# Minibinder design against a helical face of an antibiotic biosynthesis monooxygenase

The target is an antibiotic biosynthesis monooxygenase from a Steroidobacteraceae bacterium, possibly one domain of a larger protein. Its site is mostly helical and draws on two separate stretches of the chain.

Target sequence: MYRIVWEYDVRPEQITQFEQVYSSEGLWAQFFRNSADYIGTELFRATGETRRYITLDRWRSRAAYEAFRKTFAADYAHLDEWCERLVEHERTLGVTDDGKD

Starting minibinder, 88 residues: NSEEYRGELRIIARQAARNNDLGAIVKALDKLIEKYPDIPEVQGYAIGILIFIVNKMDKPELYDALKKVIPDPEEAEDVFAEIILALN

Co-folded model of the target and the binder:
Amino acid sequence: MYRIVWEYDVRPEQITQFEQVYSSEGLWAQFFRNSADYIGTELFRATGETRRYITLDRWRSRAAYEAFRKTFAADYAHLDEWCERLVEHERTLGVTDDGKD
Amino acid sequence: NSEEYRGELRIIARQAARNNDLGAIVKALDKLIEKYPDIPEVQGYAIGILIFIVNKMDKPELYDALKKVIPDPEEAEDVFAEIILALN
Repeated sequence: MYRIVWEYDVRPEQITQFEQVYSSEGLWAQFFRNSADYIGTELFRATGETRRYITLDRWRSRAAYEAFRKTFAADYAHLDEWCERLVEHERTLGVTDDGKD
Repeated sequence: NSEEYRGELRIIARQAARNNDLGAIVKALDKLIEKYPDIPEVQGYAIGILIFIVNKMDKPELYDALKKVIPDPEEAEDVFAEIILALN
């Protein structure tokens, strides 16, 4: 299993829309479901923080994730650019690959 | 309803239904949001159009996808109705 962890500082006025877009059934999750090897996304709000969020994306393998990014590169970039309106900052905290399918 | 932004949303939704150019749709939605900064519903409708284009759905499946993203059932119905009107 391949896991990607993201962190976001969300614009205060965009919190409702951010949660709609980044939730487990939101826009990103529905976009990723174009791959049968996408497992899911979890959205977490940091304890004691009102605007800091973490996502955990799960894919069956690193190869599956990389194949999706290659196939959907242009669409991914367009959605990512549009989503910049929702956040002040975003960054990858890290990836894990435990090799369990 | 006959707000000017609704007519522009229908044009964008029709464009989304006719071709699969996510880049053009994102740019059109950005311009619409900039044009109507005082109408908060415009961003909700924009998210609905993005849900439609990333899923490439027939009408029945679109409503179910919208309900997963828009928790208020009246708002989800309004977004769905605007997209369906735009497809006809």

One stretch of the site runs from target Q14 to N34 and includes L27, Q30 and F31. The other runs from D75 to L86 and includes H78, W82 and R85. Binder helix 2 faces the second stretch, helix 4 faces the first, and helix 3 reaches both.

Every structure and outcome here is a computed prediction, and no binding has been measured. Each mutant is built on the baseline, the best design so far, and compared with it.

## Helices 2 and 3 along target L27 and W82

The L50D and I51V mutant is predicted to lose much of its affinity for the target. Both positions are in binder helix 3, where L50 packs against target L27 and W82, and I51 against L27 and Q30. The mutant has no reliable pose, so its new contacts are unknown. Burying a carboxylate between hydrophobic side chains is a likely cost, though the shorter valine may also contribute.

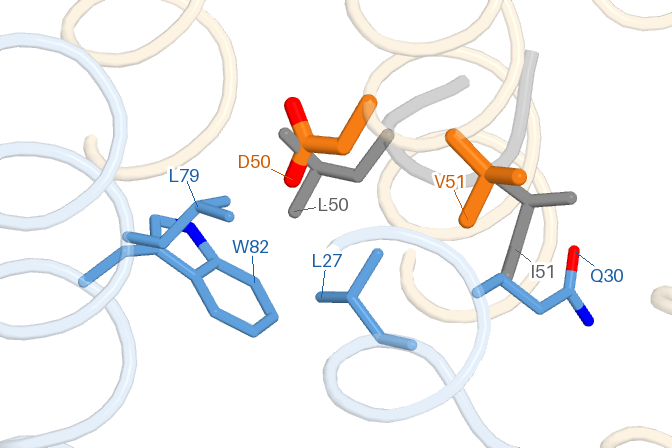
Binder L50D and I51V overlaid on the baseline pose near target L27, Q30, L79 and W82, with old side chains gray, new ones orange and target residues blue. In every panel, a dashed line is a polar contact in that particular model; only those that persist from model to model count as bonds in the text.

With L29N and I33T, predicted affinity decreases sharply. In binder helix 2, L29 only grazes target W82, while I33 rests against R85. The model cannot place this mutant with confidence. Both swaps make the helix more polar and less favorable to form, so the cause could lie in the binder's fold as well as at the interface.

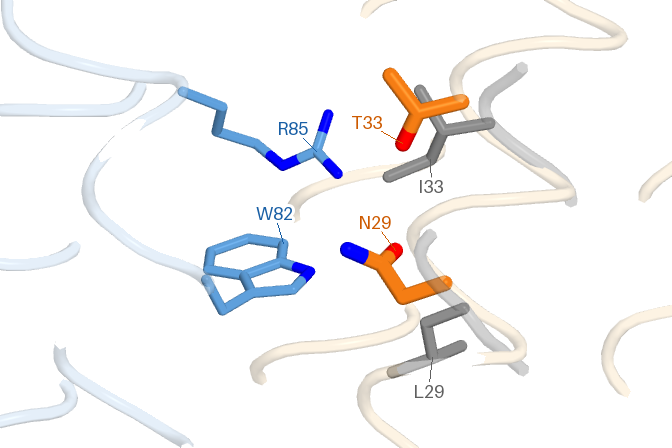
Binder L29N and I33T overlaid on the baseline pose, beside target W82 and R85.

What happens to modelled binding with L22Y and I33Y is that it falls steeply. Binder L22 lies against target D75 and L79 at one end of helix 2, and I33 meets R85 toward the other. No dependable complex emerges. The rigid rings may need more room than the aliphatic side chains they replace.

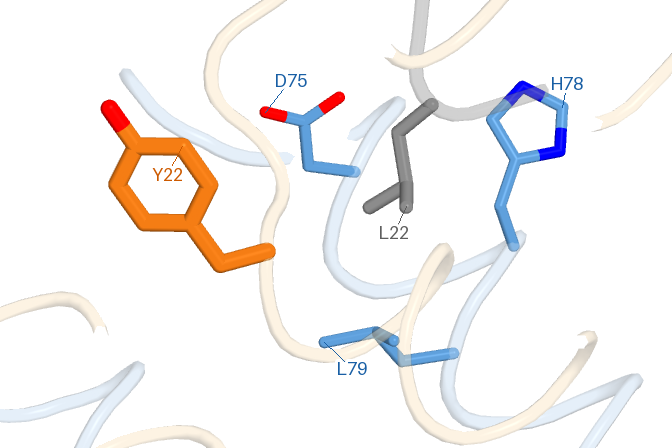
Binder L22Y overlaid on the baseline pose, near target D75, H78 and L79.

Carrying I51W, the design is expected to bind far more weakly than the baseline. This swap acts alone, replacing the isoleucine against target L27 and Q30 with an indole, and the docking becomes uncertain. The space there is probably too tight for tryptophan.

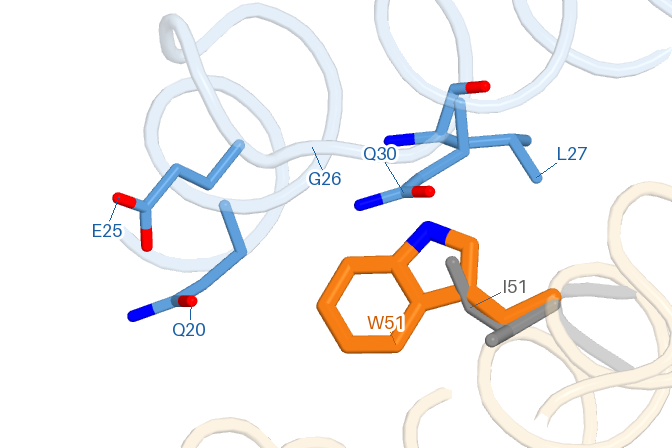
Binder I51W with target Q20, E25, G26, L27 and Q30.

The L29E and D30I mutant is predicted to lose a great deal of affinity. Binder D30 hydrogen bonds to target W82 and forms a salt bridge with R85, and isoleucine can do neither. L29E also puts a charge in place of a leucine at the edge of W82. With no trustworthy pose, the two effects cannot be separated.

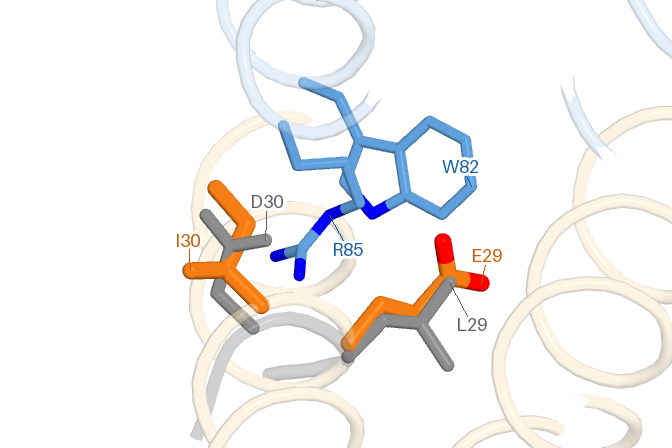
Binder L29E and D30I overlaid on the baseline pose, beside target W82 and R85.

For L29I with I70L, computed affinity decreases greatly. Binder L29 and the loop residue I70 only brush target W82 and Q20, respectively, and each swap merely moves a branch in the side chain. These faint contacts do not explain why the mutant fails to dock convincingly.

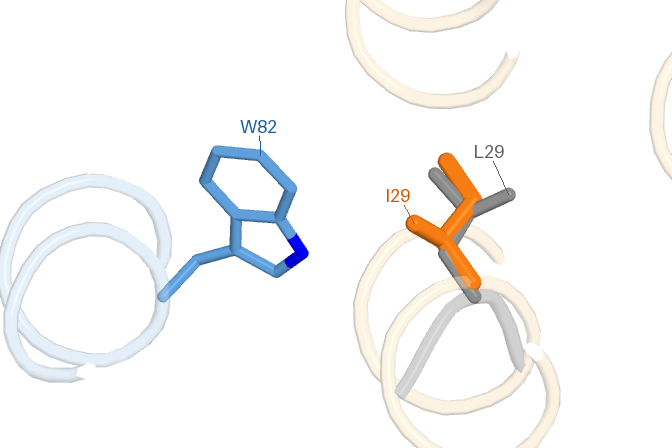
Binder L29I overlaid on the baseline pose, next to target W82.

Modelled binding with L50I goes down a long way. The side chain between target L27 and W82 keeps its size and hydrophobicity, yet no clear binding mode remains. Isoleucine branches closer to the backbone than leucine, which suggests that this position depends on shape as well as nonpolar character.

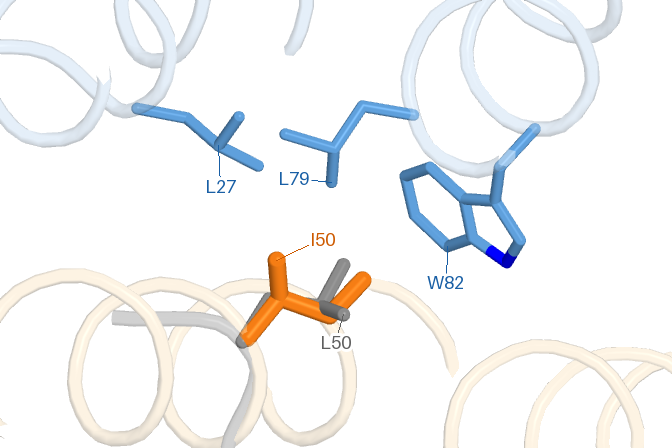
Binder L50I with target L27, L79 and W82.

Carrying D30K and Q43K, the design is predicted to be a much weaker binder. Binder D30 pairs with target R85 and W82, while Q43 in helix 3 hydrogen bonds to Q14 and packs against Q17. The mutant's placement is unreliable. Adding positive charge near R85 while removing its acidic partner plausibly turns attraction into repulsion.

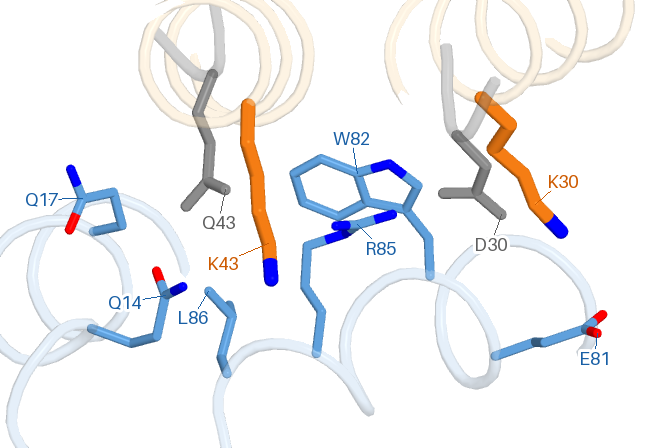
Binder D30K and Q43K overlaid on the baseline pose, among target Q14, Q17, E81, W82, R85 and L86.

The L22F mutant is expected to lose affinity heavily. Phenylalanine replaces the binder leucine against target D75 and L79, and the model finds no settled pose. As with the earlier tyrosine, a ring may fit poorly here, and this time no second swap clouds the result.

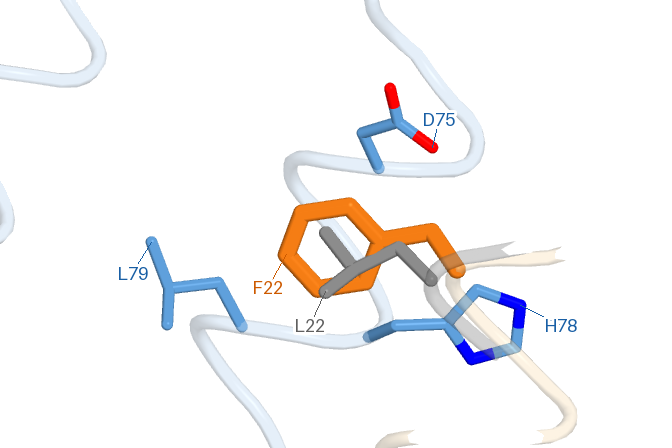
Binder L22F with target D75, H78 and L79.

With L50H and K68R, predicted affinity drops sharply. K68, in binder helix 4, lies against target E25, and arginine preserves its charge. Histidine puts a polar ring where L50 meets target L27 and W82. The complex is too uncertain to read, but the L50I result makes position 50 the likelier cause.

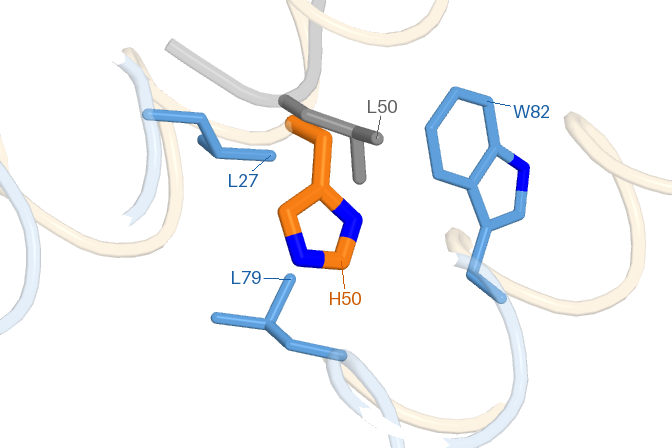
Binder L50H overlaid on the baseline pose, near target L27, L79 and W82.

## Helix 2 beside target H78

What happens to modelled binding with V26T is that it rises greatly. Binder V26 packs against target H78 and W82, whereas T26 keeps only W82. Across the interface, binder N55 shifts its hydrogen bond to the backbone of target Q30, and M57 settles against Q30 as I51 lets go of it.

Threonine resembles valine in shape but has a hydroxyl in place of one methyl, which may suit a partly exposed spot and let the binder seat differently. The contacts do not fully account for so large a gain. V26T enters the baseline.

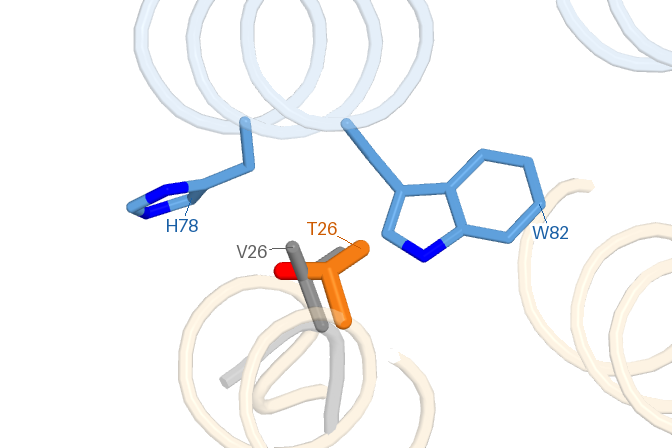
Binder V26T with target H78 and W82.

Carrying G23T, the design is expected to bind much more weakly than this baseline. Binder G23 in helix 2 only skims target H78, and with threonine there the pose is no longer credible. Glycine may allow a close approach that a branched side chain obstructs.

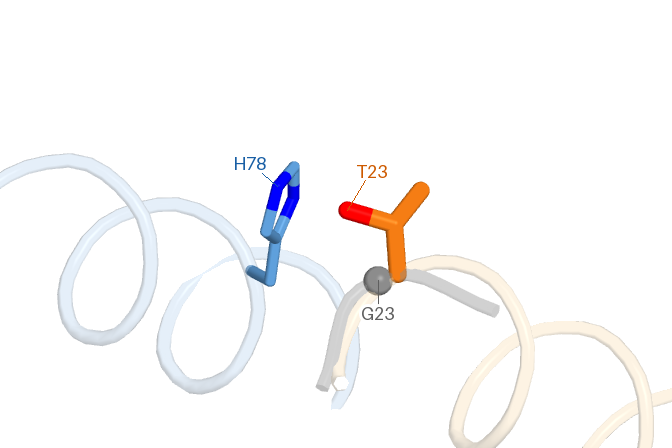
Binder G23T next to target H78.

## Helices 3 and 4 near target Q17, Q20, E25 and Q30

The Q43M and G44D mutant is predicted to gain affinity. Binder M43 gives up the glutamine's hydrogen bond to target Q14, keeps the packing on Q17 and extends to W82 and R85. D44 adds a hydrogen bond to target Q20 where glycine had no steady contact. Elsewhere, binder I33 comes against W82, and K68 loses a salt bridge with target E25.

Flexible, nonpolar methionine seems suited to spanning the two stretches of the site, and aspartate can accept a hydrogen bond from a glutamine amide. Neither swap is tested alone, and both are carried forward.

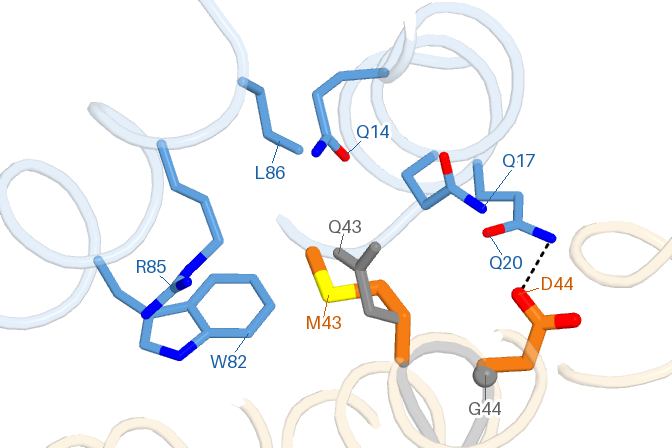
Binder Q43M and G44D among target Q14, Q17, Q20, W82, R85 and L86.

With I51L and E75L, computed affinity increases. Binder I51 packs only on target L27 in the baseline, while L51 reaches Q30 as well, and the salt bridge from binder K68 to target E25 returns. Leucine may fill this space better without the bulk of tryptophan. Binder position 75, in helix 5, has no steady target contact before or after, but an indirect effect cannot be excluded. Both swaps join the baseline.

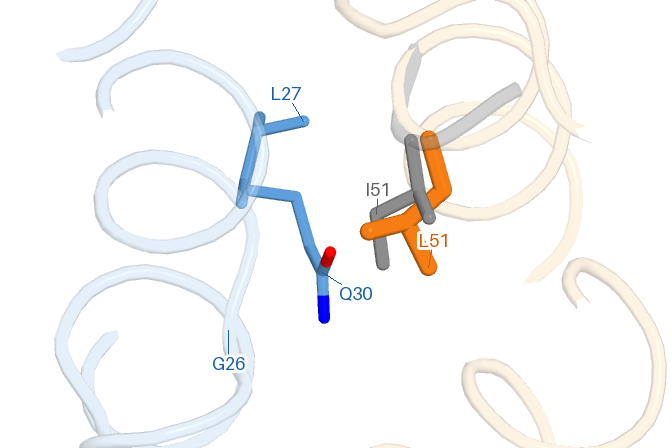
Binder I51L with target G26, L27 and Q30.

Modelled binding with G7K and K68S stays about where it is. Binder position 7 in helix 1 makes no lasting target contact as either residue. S68 loses the lysine's packing and salt bridge with target E25 and is left just grazing it. That ion pair appears to be worth little, perhaps because water competes for both charges. The baseline is unchanged.

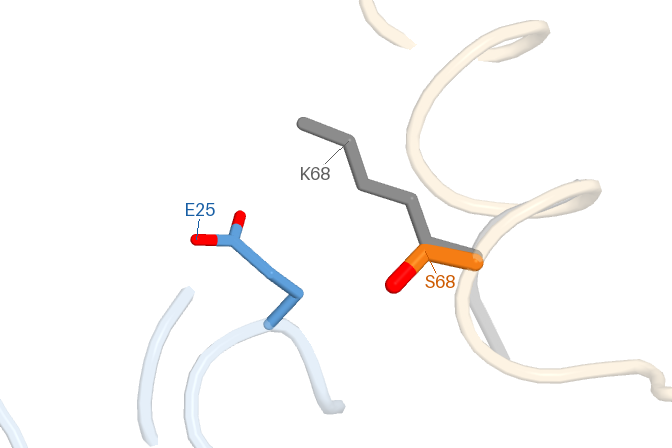
Binder K68S next to target E25.

## The flanks of target Q30 and W82

Carrying L29Y and M57L, the design is predicted to be a far weaker binder. Binder L29 sits at the margin of target W82, and M57, in the loop after helix 3, packs against target Q30. The mutant cannot be positioned reliably. Tyrosine may crowd its neighbors, or leucine may lack methionine's reach. Every mutant altering L29 fares badly, but each carries a second swap.

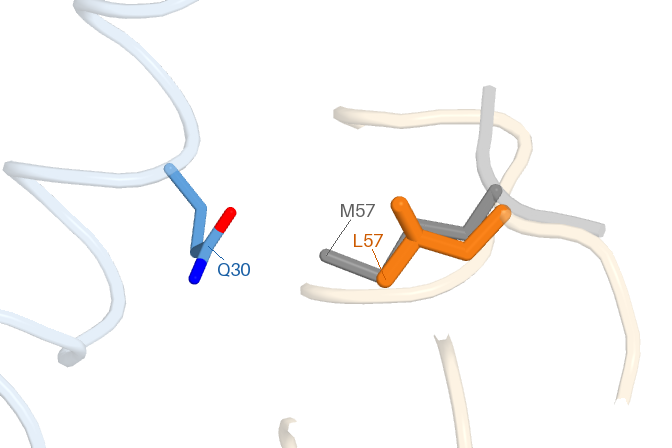
Binder M57L overlaid on the baseline pose, beside target Q30.

The D30F and I33F mutant is expected to lose much of the baseline's affinity. It removes binder D30's polar bonds to target W82 and R85 and enlarges I33, which now packs on W82. No convincing complex forms, so any aromatic stacking with the tryptophan seems unable to make up for what is lost.

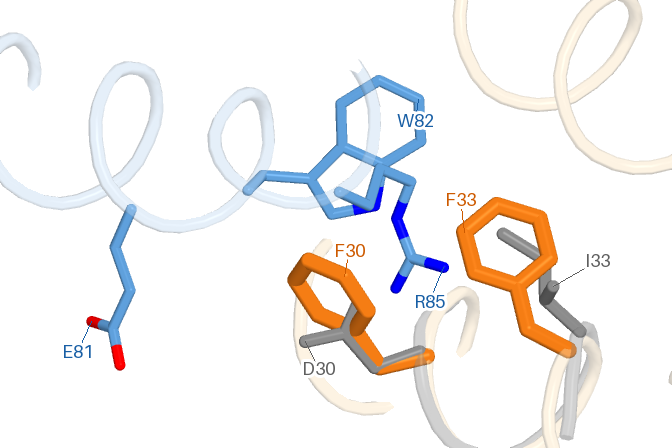
Binder D30F and I33F overlaid on the baseline pose, near target E81, W82 and R85.

With L22K and T26Y, predicted affinity decreases greatly. Binder K22 trades packing on target D75 for a salt bridge, and Y26 touches H78 and L79 in addition to W82. Binder V69 and P71 also gain contacts with target G26 and Q20, respectively. However, binder I47 leaves target Q17, and V54 leaves L27 and Q30. The longer side chains may tilt the binder, gaining peripheral contacts at the expense of helix 3 packing.

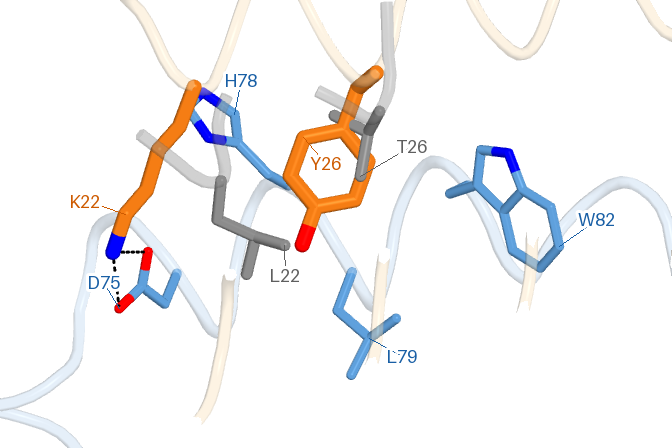
Binder L22K and T26Y with target D75, H78, L79 and W82.

What happens to computed binding with I47W and A65L is that it drops steeply. Binder I47 in helix 3 nestles against target Q17, Q20 and V21, while A65 in helix 4 is only just in touch with Q30. Both swaps add bulk, and the docking becomes indeterminate. Overfilling the space around position 47 is a plausible cause, though it is not isolated.

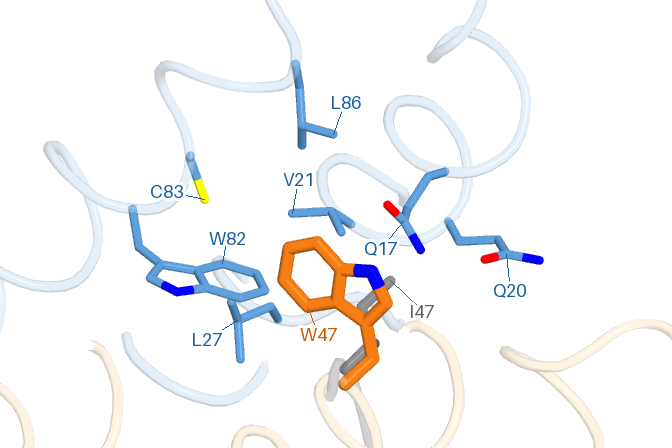
Binder I47W with target Q17, Q20, V21, L27, W82, C83 and L86.

## The resulting interface

The best design carries V26T, Q43M, G44D, I51L and E75L. It has a confidently modelled interface and is predicted to bind far better than the starting design.

Final sequence: NSEEYRGELRIIARQAARNNDLGAITKALDKLIEKYPDIPEVMDYAIGILLFIVNKMDKPELYDALKKVIPDPELAEDVFAEIILALN

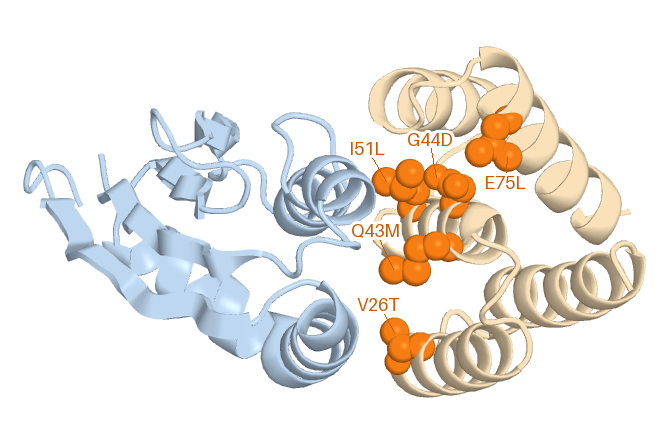
The whole final complex, with the target pale blue, the binder pale orange and side chains that differ from the start as orange spheres.

The predictions favor a closely fitted, aliphatic face on binder helix 3: I47 against target Q17, Q20 and V21, L50 between L27 and W82, L51 against L27 and Q30, and V54 against L27, Q30 and F31. Binder M43 and D44, favored as a pair, extend that face with packing on target W82 and R85 and a hydrogen bond to Q20. Binder N55 and M57 hold target Q30, whereas K68's salt bridge to E25 looks dispensable.

On binder helix 2, the predictions favor leucine at 22, glycine at 23 and a small polar threonine at 26, the largest gain from any single swap. They also support keeping the D30 carboxylate for target W82 and R85, along with L29 and I33, although these three are only ever changed in paired swaps.

The clearest swaps to avoid are phenylalanine at binder position 22, threonine at 23, isoleucine at 50 and tryptophan at 51. More broadly, every mutant that adds an aromatic ring at this interface is predicted to bind much more weakly. The modelled site rewards modest side chains that fit around target L27 and W82, with polar partners for Q20, Q30 and R85.